The target is a winged helix-turn-helix domain-containing protein from an unclassified Mesorhizobium, and the sequence used here may be a single domain of it.

Target sequence: MNVSKVISSIRSKSQKERDTMRARANEALAKGSVEARQLLDALDQYEAEERQQRIDHASSLPRAQLVIEAFKGHPMTENERNVVQALLDNPGLTSTGLSDKLGWGGQIWHKNFGTLCKNRIGSLWPAPYAEERDADFYCGVLADLSADHRWTIKPEAAEGFAALGLRPAKTT

The site combines helical residues, including H110, K111, K118, E132 and R133, with loop residues such as Q107 and F137 and the strand residues L145 and H149. The binder is a 63-residue minibinder with three helices, the first of which makes most of the starting contacts.

Starting binder: MDLELIVDHLVDMAYGSGVDEDEFKSFMESKKEYYAKNAESDEEAEEVDKYFSKEIEEYLKFF

Co-folded model of the target and the binder:
């Protein structure tokens, strides 16, 4: 394996391709490959640079503007719009409560909201970290979840959605 | 051990992160093993296993 050529190709790979490179490098490292460590270090450096560039971009614009860009670039389906509207209309409900507002059985509102956030995360800002998963909590980029499992939209997200034509209904 | 609160929190974290079916199952099974392993008795470990297994099966229906 020519590790220098592989390292120089990192920037031209997709994220899925880089994930595959990392997995293979971890296997080779477990077998004692010195070149695998070099590749893993290069992957770590690339990912750190990408994260910093995303942070710099997100810091250069108001968060409401990032929401407008993210949802214009990846328009909402009717279902996604209904999911967002339910939260806008009903701050402080559980996922079951929000699901009930949509006429859904169960408690799948947060599954749908998490998916729409995840699909647009590259155009927003970094999601908060969930220690329980050792991974990003994608709903947390646009909403807050309280200790008692109640959801509230972030003010900047609400502002961005309003500019896209989604506004809270008049409620008490 | 309040299993209902624990599972509700874990489901919020997983569903709220847009995981796929395999990721959800893997995550929840891992947590089931963790809580069963750290149970104070064999009876508590069996209760953990039963409760998590039932809840995982129900939540998987939504994928």
């Amino acid at each position: 394996m020519n590790v220098s050529k592989v390292i120089s190709s990192i920037r031209s790979k997709s994220q899925k391709e880089r994930d595959t490179m990392r997995a293979r490098a971890n296997e080779a490292l477990a077998k004692g490959s010195v070149e695998a460590r070099q590749l893993l270090d290069a992957l770590d450096q690339y990912e750190a640079e990408e994260r910093q560039q995303r942070i710099d971009h997100a810091s250069s614009l108001p968060r409401a503007q990032l929401v407008i860009e993210a949802f214009k670039g990846h328009p909402m389906t009717e279902n996604e719009r209904n999911v967002v509207q339910a939260l806008l209309d009903n701050p402080g409900l559980t996922s079951t409560g929000l699901s009930d507002k949509l006429g859904w059985g169960g408690q799948i509102w947060h599954k749908n909201f998490g998916t729409l956030c995840k699909n647009r995360i590259g155009s927003l800002w970094p999601a908060p970290y969930a220690e329980e998963r050792d991974a990003d909590f994608y709903c947390g980029v646009l909403a807050d979840l309280s200790a008692d499992h109640r959801w509230t939209i972030k003010p900047e997200a609400a502002e961005g959605f309003a500019a896209l034509g989604l506004r809270p209904a008049k409620t008490t | 051990m309040d299993l209902e609160l624990i599972v509700d929190h874990l489901v919020d974290m997983a569903y709220g992160s847009g995981v796929d079916e395999d990721e959800f199952k893997s995550f929840m099974e891992s947590k089931k093993e963790y809580y069963a392993k750290n149970a104070e008795s064999d009876e508590e470990a069996e209760e953990v296993d039963k409760y998590f297994s039932k809840e995982i099966e129900e939540y998987l229906k939504f994928f």

All structures here are computed, and every stated effect on binding comes from calculation rather than experiment. Each candidate carries one binder mutation and is compared with the incumbent, the best design up to that point.

With L10Y, the binder is predicted to bind much less strongly. L10, in helix 1, has no stable contact with the target, yet the tyrosine candidate cannot be placed reliably. The larger ring may disturb the binder's own packing.

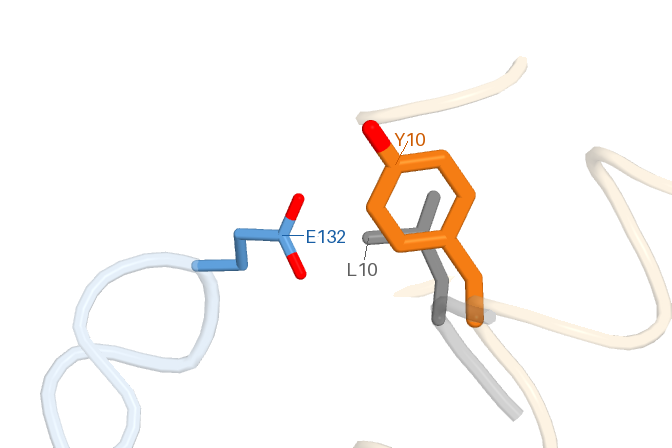
L10Y near target E132, with the old side chain in gray, the new one in orange and target residues in blue. Each close-up shows one of several predicted models, with close polar atoms joined by dashes; a bond that most other predictions lack is treated as absent in the text.

The candidate with G18A is a stronger predicted hit than the incumbent. In the loop after helix 1, the glycine backbone hydrogen-bonds to target K118, whereas alanine rests against T115 and K118. A methyl group probably fills a small space and may also steady the loop. G18A is carried forward.

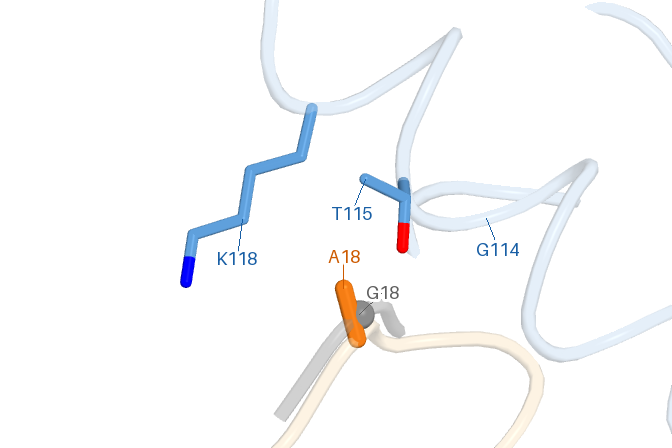
G18A with target G114, T115 and K118.

V11I is probably indistinguishable from the incumbent in predicted binding. Valine and isoleucine at this helix 1 position both only graze target Q107 and H110, so the extra carbon seems to add nothing useful. V11 stays.

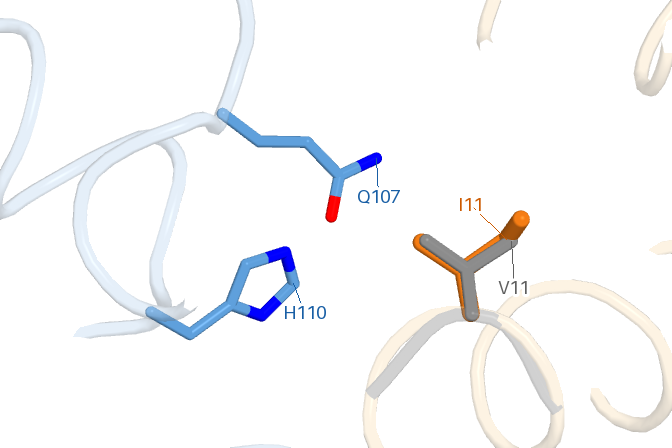
V11I with target Q107 and H110.

Grafting S17R onto the incumbent loosens its modelled grip. S17, at the end of helix 1, lies against target R133 and hydrogen-bonds to it and to the D136 backbone. Arginine instead bonds to the R133 backbone and touches A135. Binder D12 gains a salt bridge to R133, but binder H9 loses its bond to E132 and M13 leaves F137. A long cation beside R133 seems to unsettle the surrounding contacts.

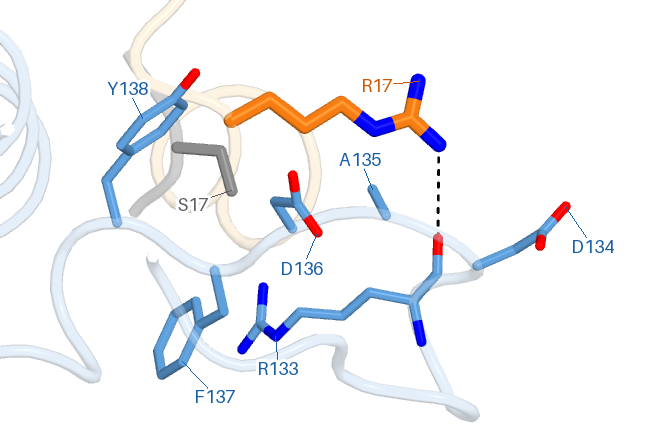
S17R with the target stretch from R133 to Y138.

For D12E, computed affinity roughly matches the incumbent's. D12, in helix 1, hydrogen-bonds to target H110 and H149 and touches L145. Glutamate keeps H110 and reaches S95 and Q107, while giving up H149 and L145. The longer acid appears to trade one set of partners for an equivalent one, and D12 is retained.

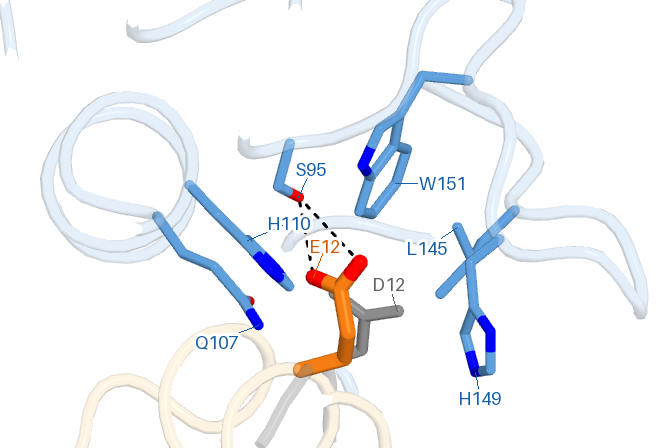
D12E with target S95, Q107, H110, L145, H149 and W151.

Once F27Q is made, the binder is expected to grip far more loosely. F27, in helix 2, sits against target E132 and R133, and with glutamine no dependable complex emerges. The ring plausibly both covers those side chains and supports the binder's fold, jobs a polar amide would do poorly.

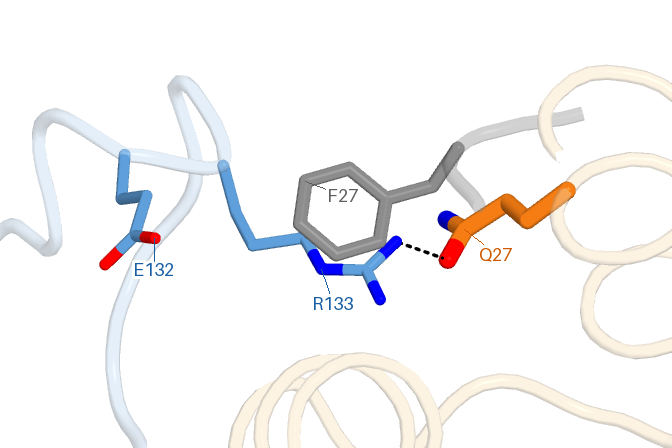
F27Q with target E132 and R133.

With E58Y, the binder is predicted to bind more strongly. E58, in helix 3, has no lasting target contact, while tyrosine lies against target G106 and hydrogen-bonds to its backbone. A glycine leaves its backbone accessible to a flat ring, which may outweigh the contacts binder S17 loses with R133 and D136. E58Y joins the incumbent.

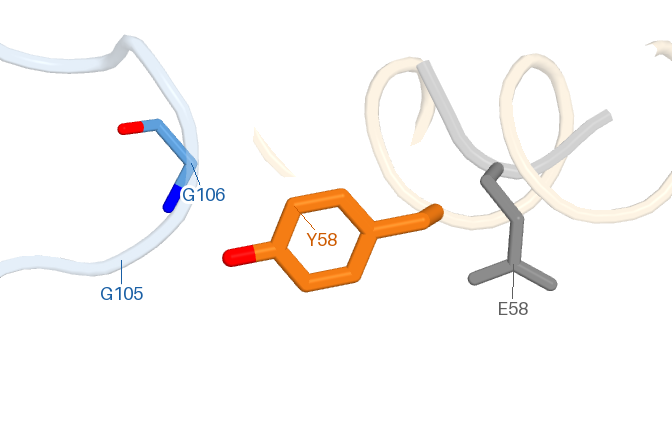
E58Y with target G105 and G106.

The candidate with A18T is a much weaker predicted hit. A18 now touches target K118 and Y138. Threonine keeps both, adds G114 and hydrogen-bonds to K118, but binder G16 loses its backbone bond to target C139. The branched side chain may push the end of helix 1 out of position, a cost its added contacts do not repay.

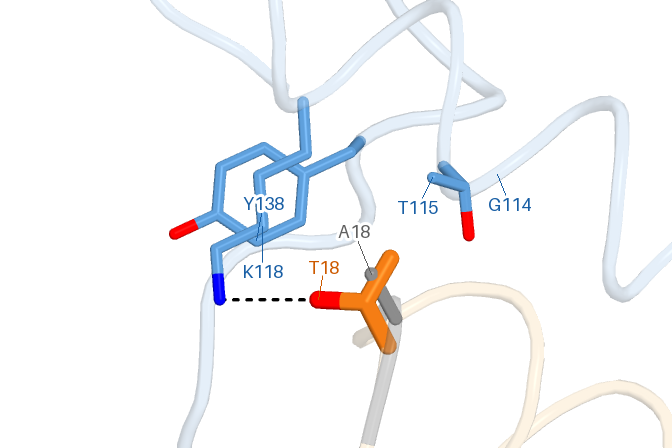
A18T with target G114, T115, K118 and Y138.

F62P is probably far looser than the incumbent in predicted binding. F62, in helix 3, leans on target I108, and its backbone hydrogen-bonds to K111. Proline holds neither contact. It removes a broad hydrophobic surface and probably distorts the end of the helix as well.

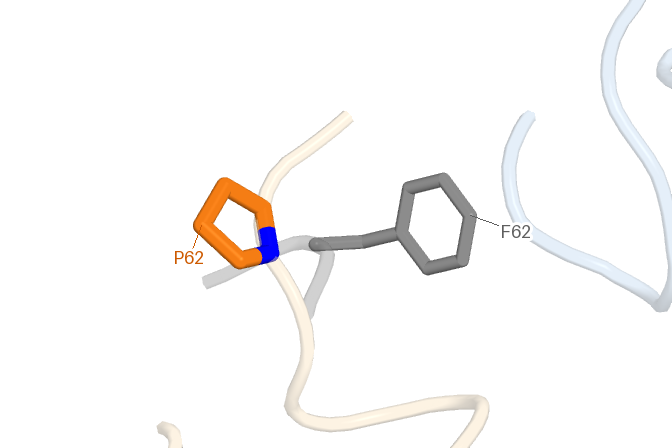
F62P, with the old binder superimposed on the new pose and no target residue near enough to draw.

Grafting K31E onto the incumbent sharply loosens its modelled grip. K31, in helix 2, forms a salt bridge with target E132, and the glutamate candidate has no reliable placement. Repulsion between the two acids is a likely cause.

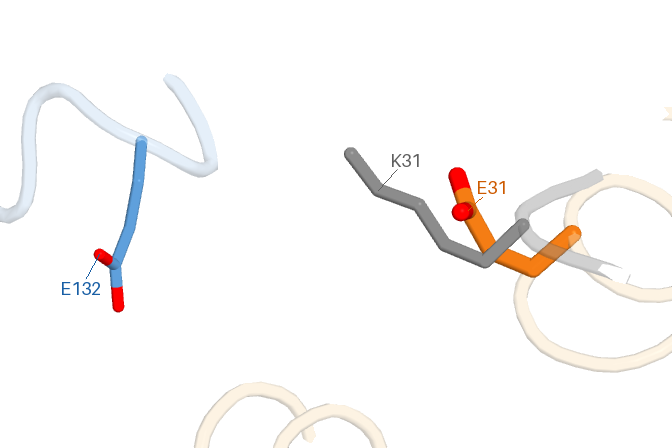
K31E with target E132.

For D12K, computed affinity falls far below the incumbent's. At this stage D12 hydrogen-bonds to target S95 and H110 and, through its backbone, to Q107. With lysine, no convincing complex forms. A long, positive side chain is presumably a poor match for polar groups that accommodate either acid.

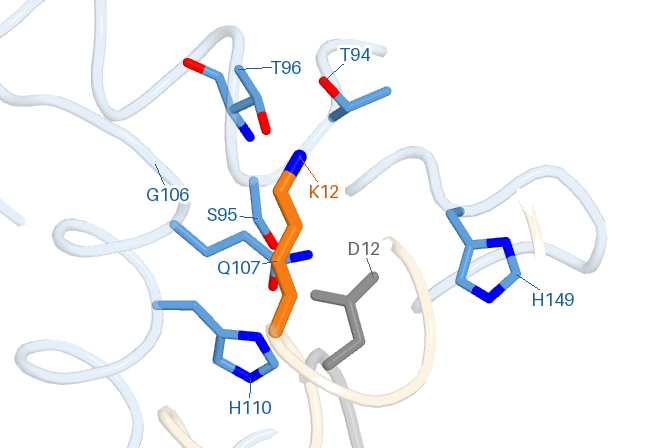
D12K, with the variant superimposed on the earlier design's pose, among target residues including S95, Q107, H110 and H149.

Once Y15F is made, the binder is expected to grip more tightly. Both rings at this helix 1 position lie against target Q107, H110 and K111, and binder Y58 actually loses its hydrogen bond to G106. The contacts do not explain the gain, though shedding a hydroxyl with no target partner may make the ring easier to bury. Y15F is carried forward.

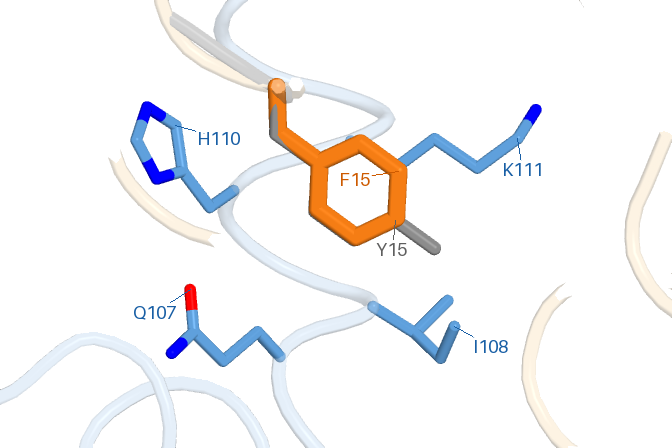
Y15F with target Q107, I108, H110 and K111.

With D12F, the binder is predicted to bind much less strongly. Phenylalanine still touches target H110 and L145, but the hydrogen bonds to S95, H110 and Q107 disappear, and binder H9 parts from H149. Hydrophobic bulk appears to be no substitute for the acid's polar bonds.

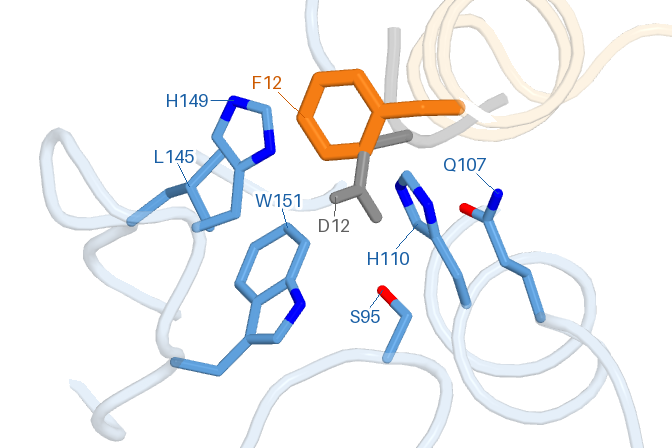
D12F with target S95, Q107, H110, L145, H149 and W151.

The candidate with A18M is a far weaker predicted hit. Methionine loses alanine's contacts with target K118 and Y138 and finds no stable replacement. Binder D12 exchanges S95 for R133, and H9 leaves H149, suggesting that helix 1 shifts. Together with the threonine result, this points to room for little more than a methyl group.

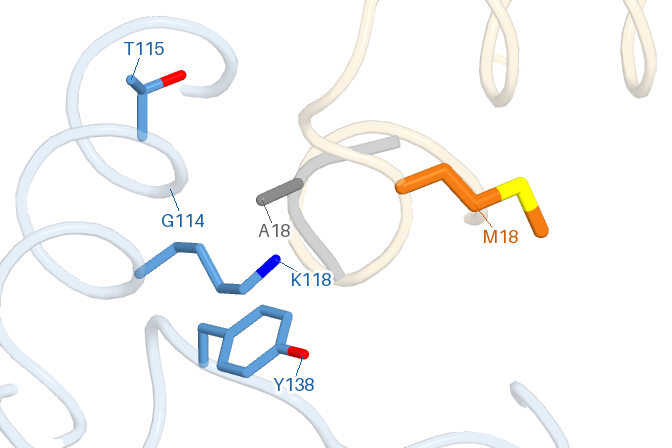
A18M with target G114, T115, K118 and Y138.

G16E is probably much looser than the incumbent in predicted binding. G16, in helix 1, hydrogen-bonds through its backbone to target H110 and to the backbones of Y138 and C139. Glutamate gives these up for a salt bridge with R133 and contact with F137, while binder H9 and D12 also lose bonds. Glycine likely permits a close approach that this side chain blocks.

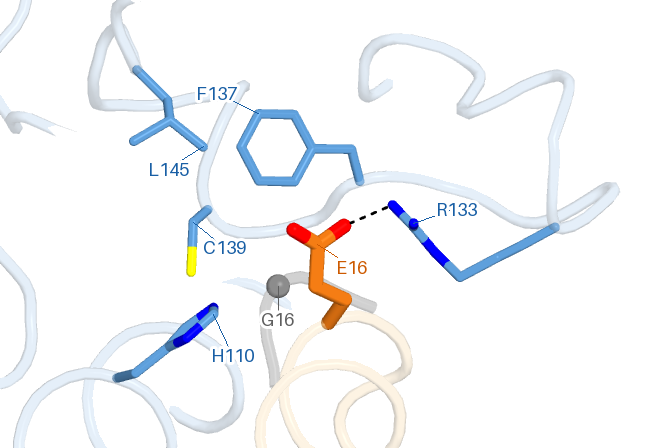
G16E with target H110, R133, F137, C139 and L145.

Grafting D12S onto the incumbent loosens its modelled grip. Serine only brushes target Q107 and H110, losing aspartate's hydrogen bonds, and binder H9 again leaves H149. Small and polar, it costs less than lysine or phenylalanine, but it seems to lack the reach and charge of the acids.

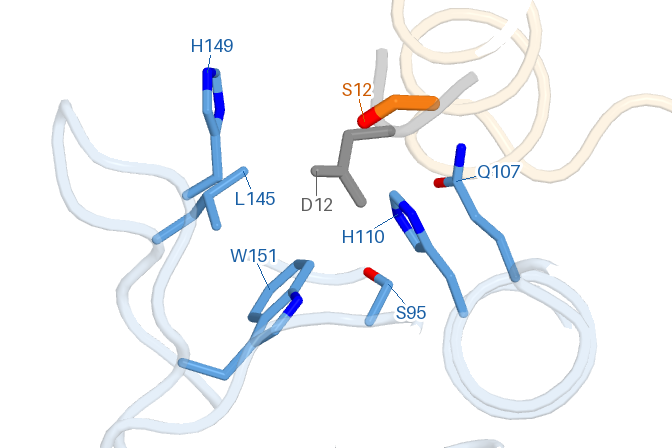
D12S with target S95, Q107, H110, L145, H149 and W151.

For F63H, computed affinity drops far below the incumbent's. F63, the binder's C-terminal residue, rests against target K111, whereas histidine makes no persistent contact. Binder D8 and V11 also lose Q107, although Y59 gains a hydrogen bond to it. The more hydrophobic ring probably suits the lysine's hydrocarbon stem better.

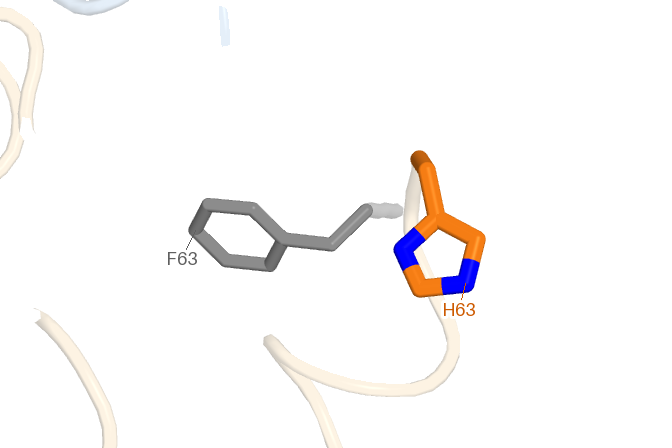
F63H, with the old binder superimposed on the new pose and no target residue near enough to draw.

Once K31R is made, the binder is expected to grip about as tightly as the incumbent. Arginine does not maintain lysine's salt bridge to target E132, or any other steady contact. The bridge itself therefore looks dispensable, and the earlier loss with glutamate more likely reflects the negative charge. K31 stays.

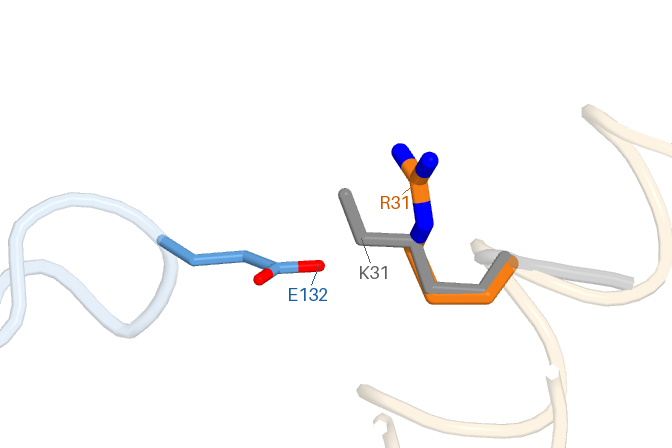
K31R with target E132.

With H9E, the binder is predicted to bind much less strongly. H9, in helix 1, hydrogen-bonds to target E132 and H149 and lies against the latter. Glutamate keeps only the H149 bond, and binder D12 loses S95, Q107 and L145. Here too, an acid near E132 is probably repelled, disturbing neighboring contacts.

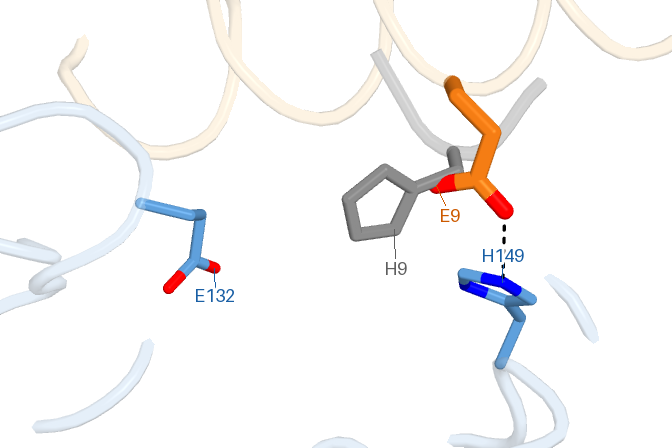
H9E with target E132 and H149.

The best design overall combines G18A, E58Y and Y15F. It is predicted to bind far better than the starting binder, and its interface is modelled with confidence.

Final binder: MDLELIVDHLVDMAFGSAVDEDEFKSFMESKKEYYAKNAESDEEAEEVDKYFSKEIEYYLKFF

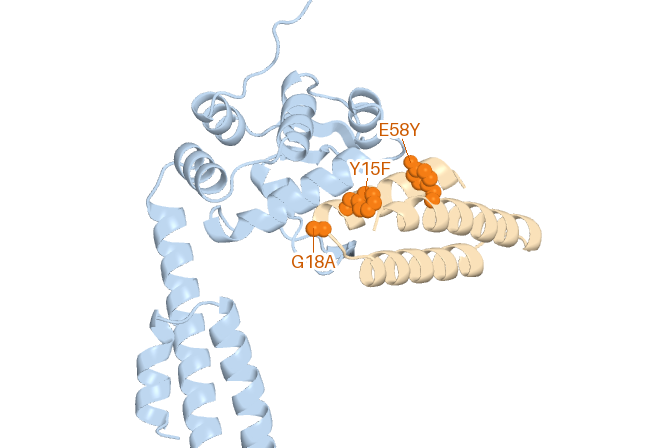
The whole final complex, with the target in pale blue, the binder in pale orange and side chains that differ from the start as orange spheres.

For this target, the predictions favor a closely seated helix 1. Binder position 12 wants an acid, aspartate or glutamate, facing target S95 and H110, and position 9 does better with histidine than glutamate between E132 and H149. Phenylalanine is preferred to tyrosine at 15, against Q107, H110 and K111. The end of the helix and the following loop favor small residues: glycine at 16 for backbone bonding to Y138 and C139, serine at 17 beside R133, and alanine at 18 against K118.

Aromatic side chains carry the flanks, with binder F27 against target R133, and F62 and F63 covering I108 and K111. Binder Y59 spans target G106 to I108 and M13 touches R133 and F137, though neither is varied. Tyrosine is favored over glutamate at 58, but it has no steady contact in the final model, so its role is uncertain. Position 31 accepts lysine or arginine, and 11 accepts valine or isoleucine.

The predictions argue against acids near target E132, larger side chains at binder positions 16 to 18, loss of the acid at 12, tyrosine at 10, and polar or helix-breaking replacements for the flanking phenylalanines. A new hydrogen bond or salt bridge is not expected to help if it displaces the existing contacts of helix 1.